Substitutions in a minibinder against a bacterial MaoC-like domain-containing protein

The target is a bacterial MaoC-like domain-containing protein.

Target sequence: MLIREMKLGDSASVTKTVTETDVYLFAGITGDLNPAHTNEVSASQTQFGGRIAHGILGAGFISAVLGMKLPGPGTIYLGQELKFTKPVYIGDTVTATCTVRELFPEKNIVKLDTVCTNQHGDVVIKGVATAMPPKEA

Starting binder sequence: SEEEEEEAALEAEMAALRAQARIVNDLQMRTFERKEAIGGRDPRAAAILQMIMQRYQDIKDRIHARIDEVDEALDEIRFQ

Co-folded model of the target and the binder:
């Protein structure tokens, strides 16, 4: 999607259930083996009451929206501001929604409001993405 | 309740700010398209259009600064 085709308020989303496999693969890829993500006995003793996904794993679904849907293939992901507002538990279904908030046509840059919600409608992640849409040929 | 009334007022202001942002962004995009259509053929007209785009950007910056303030106030109500 080219920047001239975008309007403020355009949005797209991705939904995925976060599995134990997802969390353990992410822990292996990143080296973040914190017991909060990997050890149910230890995690059950915390304020969370069980294992939680890495916050940044959940934010990865924002990248999927940007890269696959809005602006879509050919997009360069430039930056991301994030707040982690509630935990994501193994088994939670997360929906990442990106909404165009500002367009910079001369720079070929878009800023998007980015929100992740769980299956209960709770906001678990909130922030702003900066991306470069694909260029005209 | 006072908190519910405050949240509603902030949401109404947010909606108005986003509507203003849409209008200014559309004006800036149209100005950009005019500048691109000129290309290098009329440097003075291109310079004027660039100045107009910058004035729209200044307006957008003020709108988004207020949006950020309103959003932070809403977060304080919602995320205790």
């Amino acid at each position: 999607m080219l920047i001239r085709e975008m309007k403020l308020g355009d949005s797209a989303s991705v939904t995925k259930t976060v599995t134990e496999t997802d969390v353990y693969l992410f822990a292996g890829i990143t080296g973040d083996l914190n017991p909060a993500h990997t050890n149910e006995v230890s995690a059950s003793q915390t304020q969370f009451g069980g294992r939680i996904a890495h916050g940044i794993l959940g934010a990865g679904f924002i990248s999927a929206v940007l890269g696959m849907k809005l602006p879509g293939p050919g997009t360069i992901y430039l930056g991301q501001e994030l707040k982690f507002t509630k935990p994501v538990y193994i088994g939670d279904t997360v929906t990442a929604t990106c909404t165009v908030r500002e367009l910079f046509p001369e720079k070929n840059i878009v800023k998007l409001d980015t929100v992740c919600t769980n299956q209960h409608g709770d906001v678990v992640i909130k922030g702003v993405a900066t991306a470069m849409p694909p260029k005209e040929a | 309740s006072e908190e519910e009334e405050e949240e509603a007022a902030l949401e109404a202001e947010m909606a108005a700010l986003r509507a203003q942002a849409r209008i200014v962004n559309d004006l800036q995009m149209r100005t950009f398209e005019r500048k691109e259509a000129i290309g290098g053929r009329d440097p003075r007209a291109a310079a004027i259009l660039q100045m107009i785009m910058q004035r729209y950007q200044d307006i957008k910056d003020r709108i988004h600064a207020r949006i950020d303030e309103v959003d932070e106030a809403l977060d304080e109500i919602r995320f205790q």

All structures and changes in binding described here are predicted by computation, not measured.

The first candidate carries F79R, in the binder's tail, where F79 rests against target V123. By the model's reckoning, the variant is a far weaker binder than the starting design. It cannot be placed reliably on the target, which suggests that a flexible, charged side chain is a poor replacement for a ring on this nonpolar spot. F79 stays.

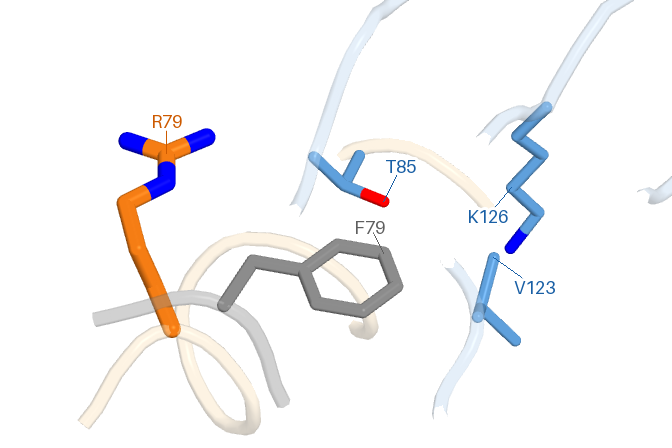
F79R beside target T85, V123 and K126, with the old side chain in gray, the new one in orange and target residues in blue. These views use one predicted model apiece and draw its polar contacts as dashes; the description keeps to bonds found in a majority of the models.

F32L changes a first-helix residue that lies against target P105 and E106. Predicted affinity, with the starting design as reference, decreases sharply. No dependable pose emerges. Leucine is still hydrophobic, so the position probably needs the broad, flat face of the ring. F32 is kept.

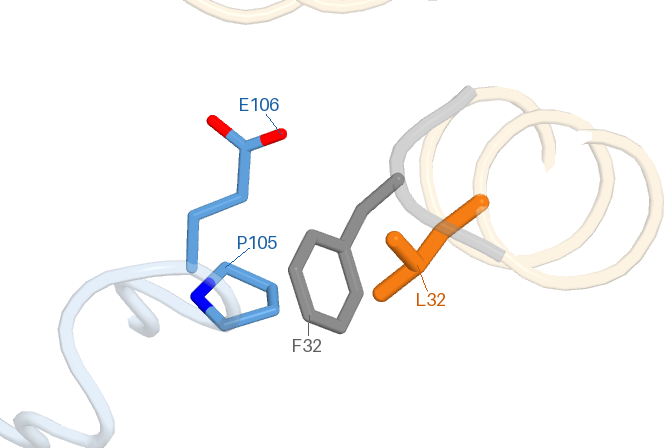
F32L with target P105 and E106.

R22E reverses a charge in the first helix, where R22 leans on target L8. Modelled binding trails that of the starting design by a wide margin. The binder's placement becomes uncertain, perhaps because glutamate is too short to cover the leucine or because its charge is unwelcome. The substitution is dropped.

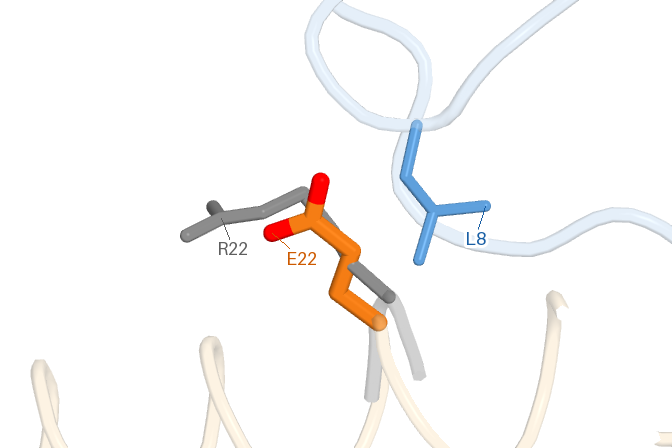
R22E with target L8.

R18H replaces the first-helix arginine that forms a salt bridge with target D113. Predicted recognition of the target is much poorer than in the starting design. There is no trustworthy pose to inspect, but histidine, shorter and mostly uncharged, is unlikely to sustain the bridge. R18 stays.

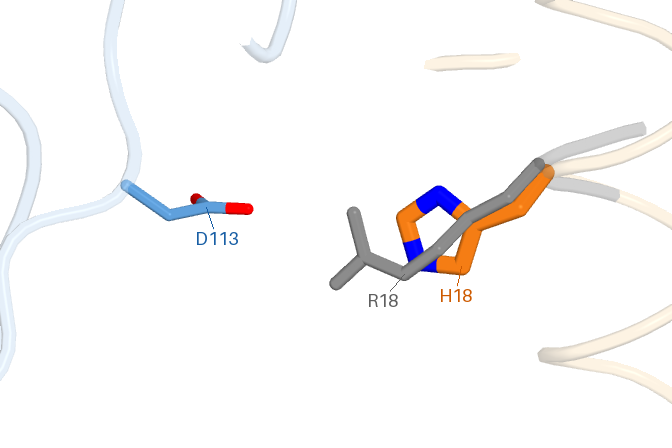
R18H with target D113.

The next candidate is A21M, at a first-helix alanine that only grazes target L8. The predicted outcome is a large loss of affinity relative to the starting design. The model finds no convincing arrangement, possibly because methionine needs more room than the gap allows. Alanine is retained.

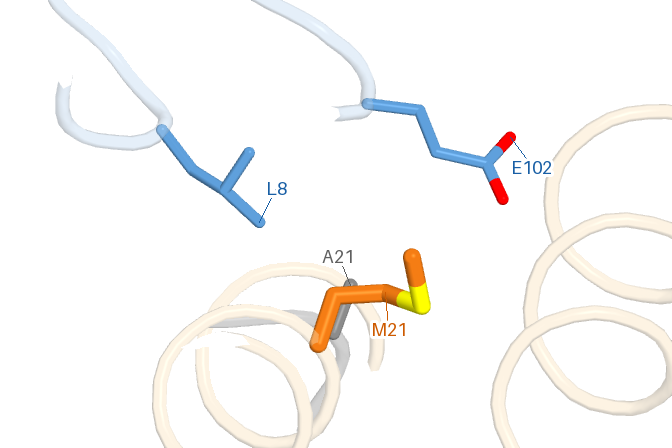
A21M with target L8 and E102.

Q50K, in the second helix, replaces a glutamine that hydrogen-bonds to target E106. Compared with the starting design, the computed interaction benefits. K50 makes no lasting contact with the target, so direct contacts do not explain the gain, although longer-range attraction to E106 might. This candidate becomes the best design so far.

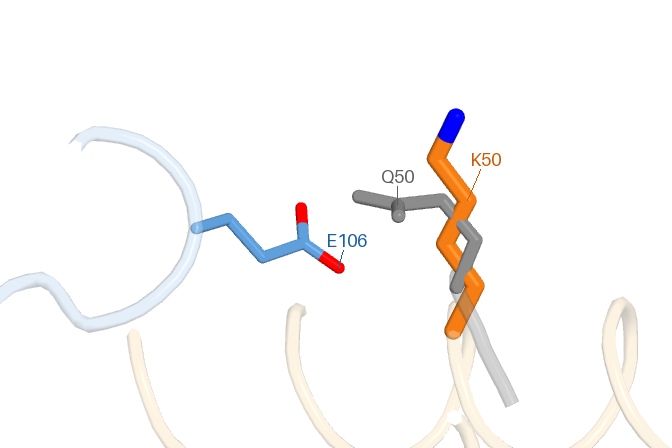
Q50K with target E106.

On that background, F32Y adds a hydroxyl to the ring covering target P105 and E106. The model rates the variant a weaker binder than the best design so far. Tyrosine touches the same residues, while binder N25 loses its contact with target L103. The hydroxyl may be costly to bury or may nudge the helix. It is not carried forward.

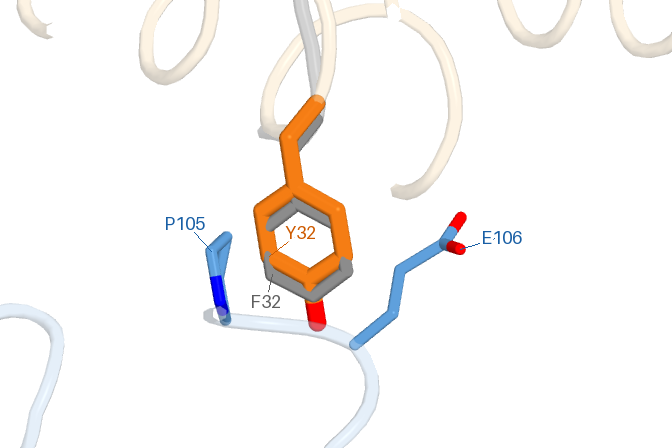
F32Y with target P105 and E106.

E33K reverses the charge of a first-helix residue that only brushes target R4. Predicted affinity increases over the best design so far. K33 lies along R4 and hydrogen-bonds to its backbone. Binder M29 also reaches R4, and binder Q28 meets target P105. These gains apparently outweigh the costs: binder N25 and M29 leave target L103, binder Q57 loses its hydrogen bond to target E102, and binder R18 nears the like-charged target R101. E33K is kept alongside Q50K.

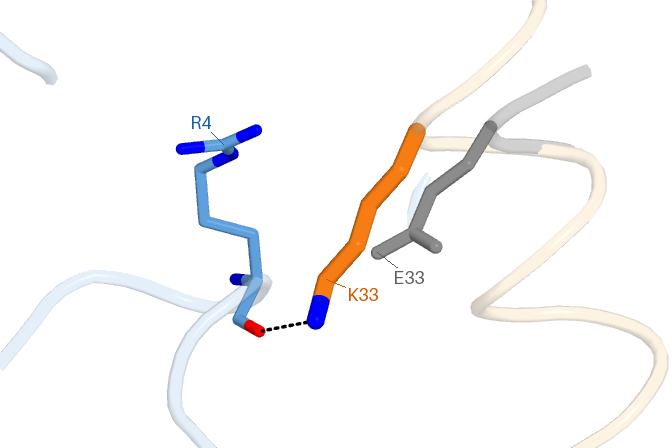
E33K with target R4.

H64M alters a second-helix residue that sits against target E102. Computed binding falls far behind that of the best design so far. Methionine touches both R101 and E102 of the target, and binder M29 and Q57 regain their earlier contacts. However, M29 leaves target R4, binder Q28 leaves target P105, and binder D71 loses a salt bridge with R101. Histidine's compact, polar ring may seat the binder better on this charged patch, and it stays.

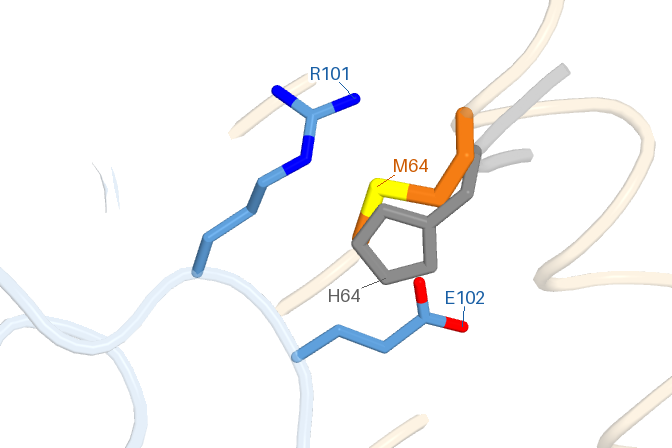
H64M with target R101 and E102.

F32Y is now tried with K33 present, the phenylalanine still lying on target P105 and E106. Predicted recognition is poorer than in the best design so far. Tyrosine keeps those contacts, and binder Q57 regains its hydrogen bond to target E102, while binder D71 parts from target R101 and D113. The penalty appears on both backgrounds, which points to the hydroxyl itself. F32 remains.

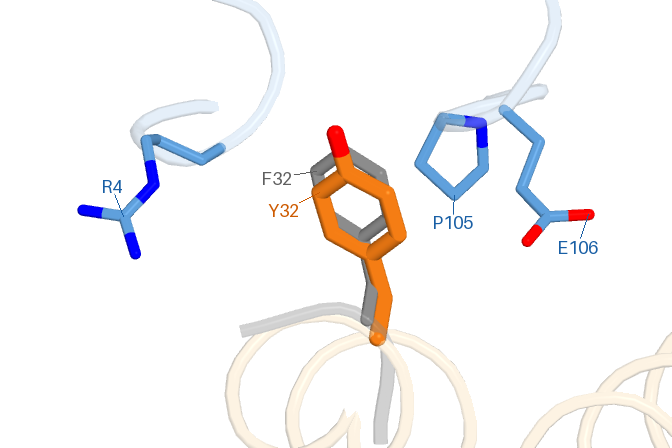
F32Y with target R4, P105 and E106.

E72W replaces a second-helix glutamate that forms a salt bridge with target K83. The prediction is a large loss of affinity against the best design so far. Tryptophan rests against K83, and binder D71 again separates from target R101 and D113. Bulk seems a poor exchange for a charge pair here, so E72 is kept.

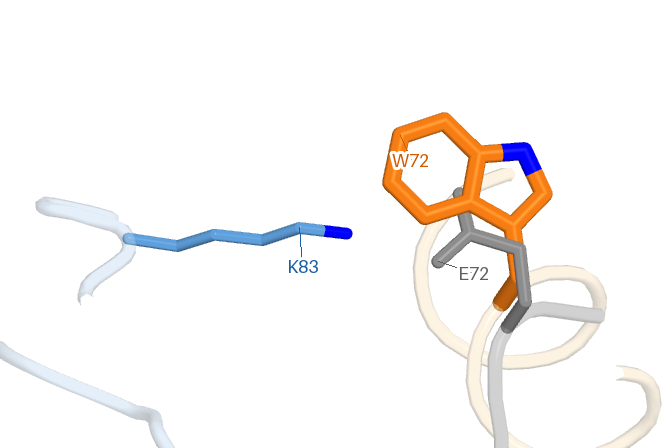
E72W with target K83.

H64D puts an acid in place of the histidine next to target E102. The modelled interaction suffers badly relative to the best design so far. No reliable pose is found. Repulsion from E102 is plausible, but neutral methionine also fares poorly, so losing the ring probably matters too. H64 stays.

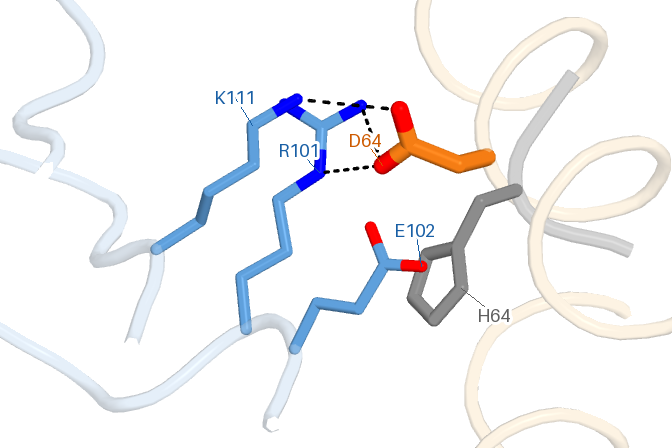
H64D with target R101, E102 and K111.

F79S removes the tail's ring, which in the best design so far covers target T85, V123 and K126. By the model's estimate, the variant is a much weaker binder. Serine has no stable hold on the target, and the salt bridges from binder R18 to target D113 and from binder D71 to target R101 disappear. Together with F79R, this suggests that the ring anchors this end of the interface. The substitution is discarded.

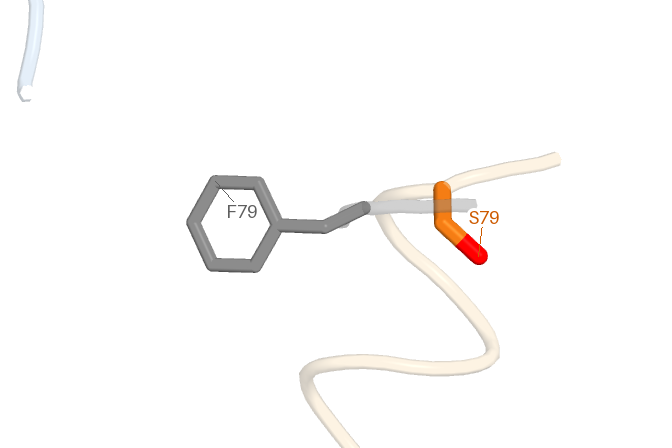
F79S, with the old binder laid onto the new pose and no target residue close enough to draw.

D71Q neutralizes a second-helix aspartate that forms salt bridges with target R101 and K126 while sitting near the like-charged target D113. Expected affinity drops steeply from that of the best design so far. Glutamine finds no steady partner. Binder R18 loses its bridge to D113 and binder F32 slips off target E106, though binder M53 gains contact with target P105. The acid's attractions seem to outweigh its repulsion, and D71 is retained.

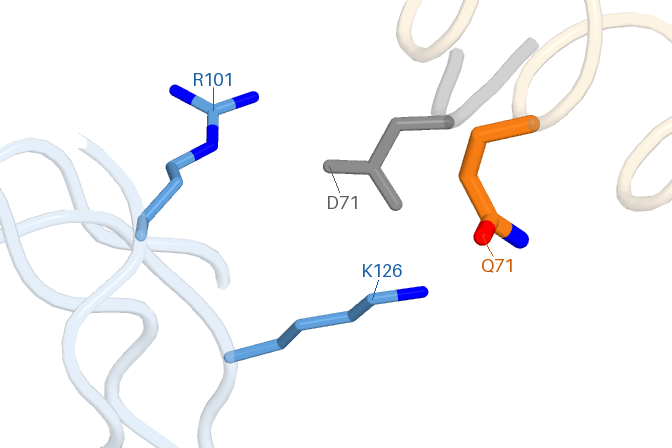
D71Q with target R101 and K126.

I52R changes a second-helix isoleucine that has no persistent contact with the target. Predicted binding surpasses that of the best design so far. Arginine has no such contact either, so the interface offers no direct explanation. A charged side chain may suit this position better, or the added positive charge may act at a distance. I52R joins Q50K and E33K.

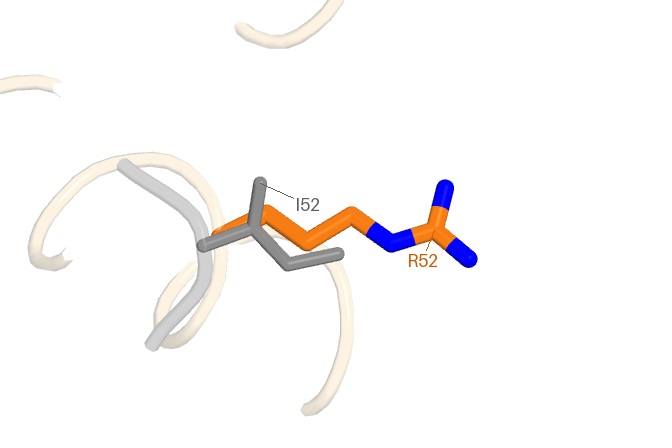
I52R, with no target residue close enough to draw.

N25S shortens a first-helix residue that touches target L8. Modelled recognition improves over the best design so far. Serine still touches L8, and binder Q28 loses contact with target P105, so the contacts do not account for the gain. The smaller side chain may simply fit more easily. N25S is kept.

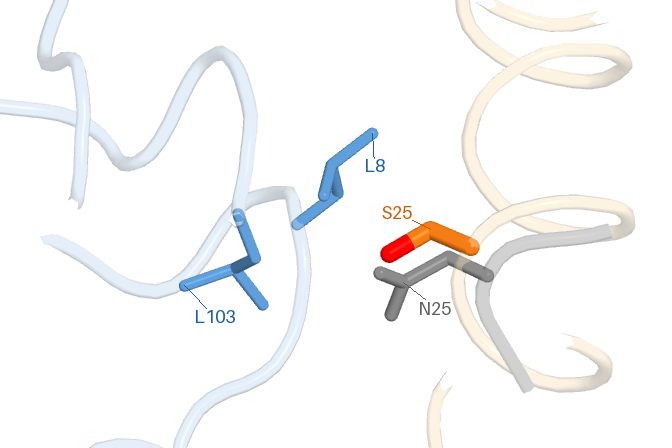
N25S with target L8 and L103.

The best design overall combines N25S, E33K, Q50K and I52R. It is predicted to bind far better than the starting design, and its interface is modelled with confidence.

Final binder sequence: SEEEEEEAALEAEMAALRAQARIVSDLQMRTFKRKEAIGGRDPRAAAILKMRMQRYQDIKDRIHARIDEVDEALDEIRFQ

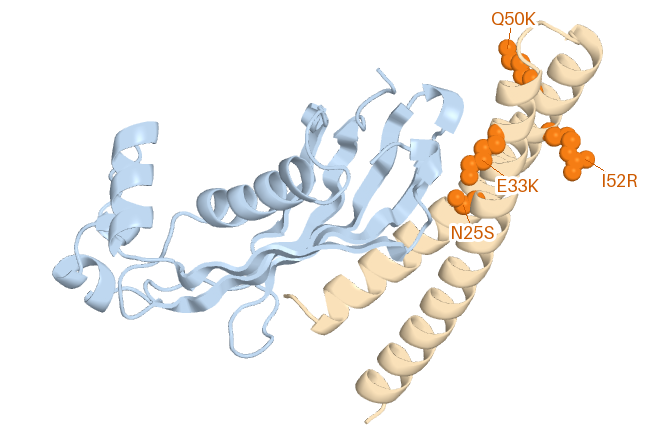
The final complex, with the target in pale blue, the binder in pale orange and the side chains changed by N25S, E33K, Q50K and I52R as orange spheres.

Against this target, the predictions favor phenylalanine at both ends of the interface: binder F32 on target P105 and E106, and binder F79 on target T85, V123 and K126. They also favor matched charges, with binder R18 facing target D113 and the acids D71 and E72 kept near the target's basic patch of K83, R101 and K126, even though the E72 bridge is not evident in the final model. Binder D68 and D75 pair with that patch too, but are untested.

Near target L8, the preferred binder residues are small at positions 21 and 25, with arginine at 22. Histidine suits binder position 64 against target E102, and lysine at binder position 33 reaches the backbone of target R4. Basic residues at binder positions 50 and 52 are predicted to help without steady contact.

The predictions argue against replacing either phenylalanine or the histidine, putting a long side chain at binder position 21 or an acid at 22, and giving up the charge at binder positions 18, 71 or 72.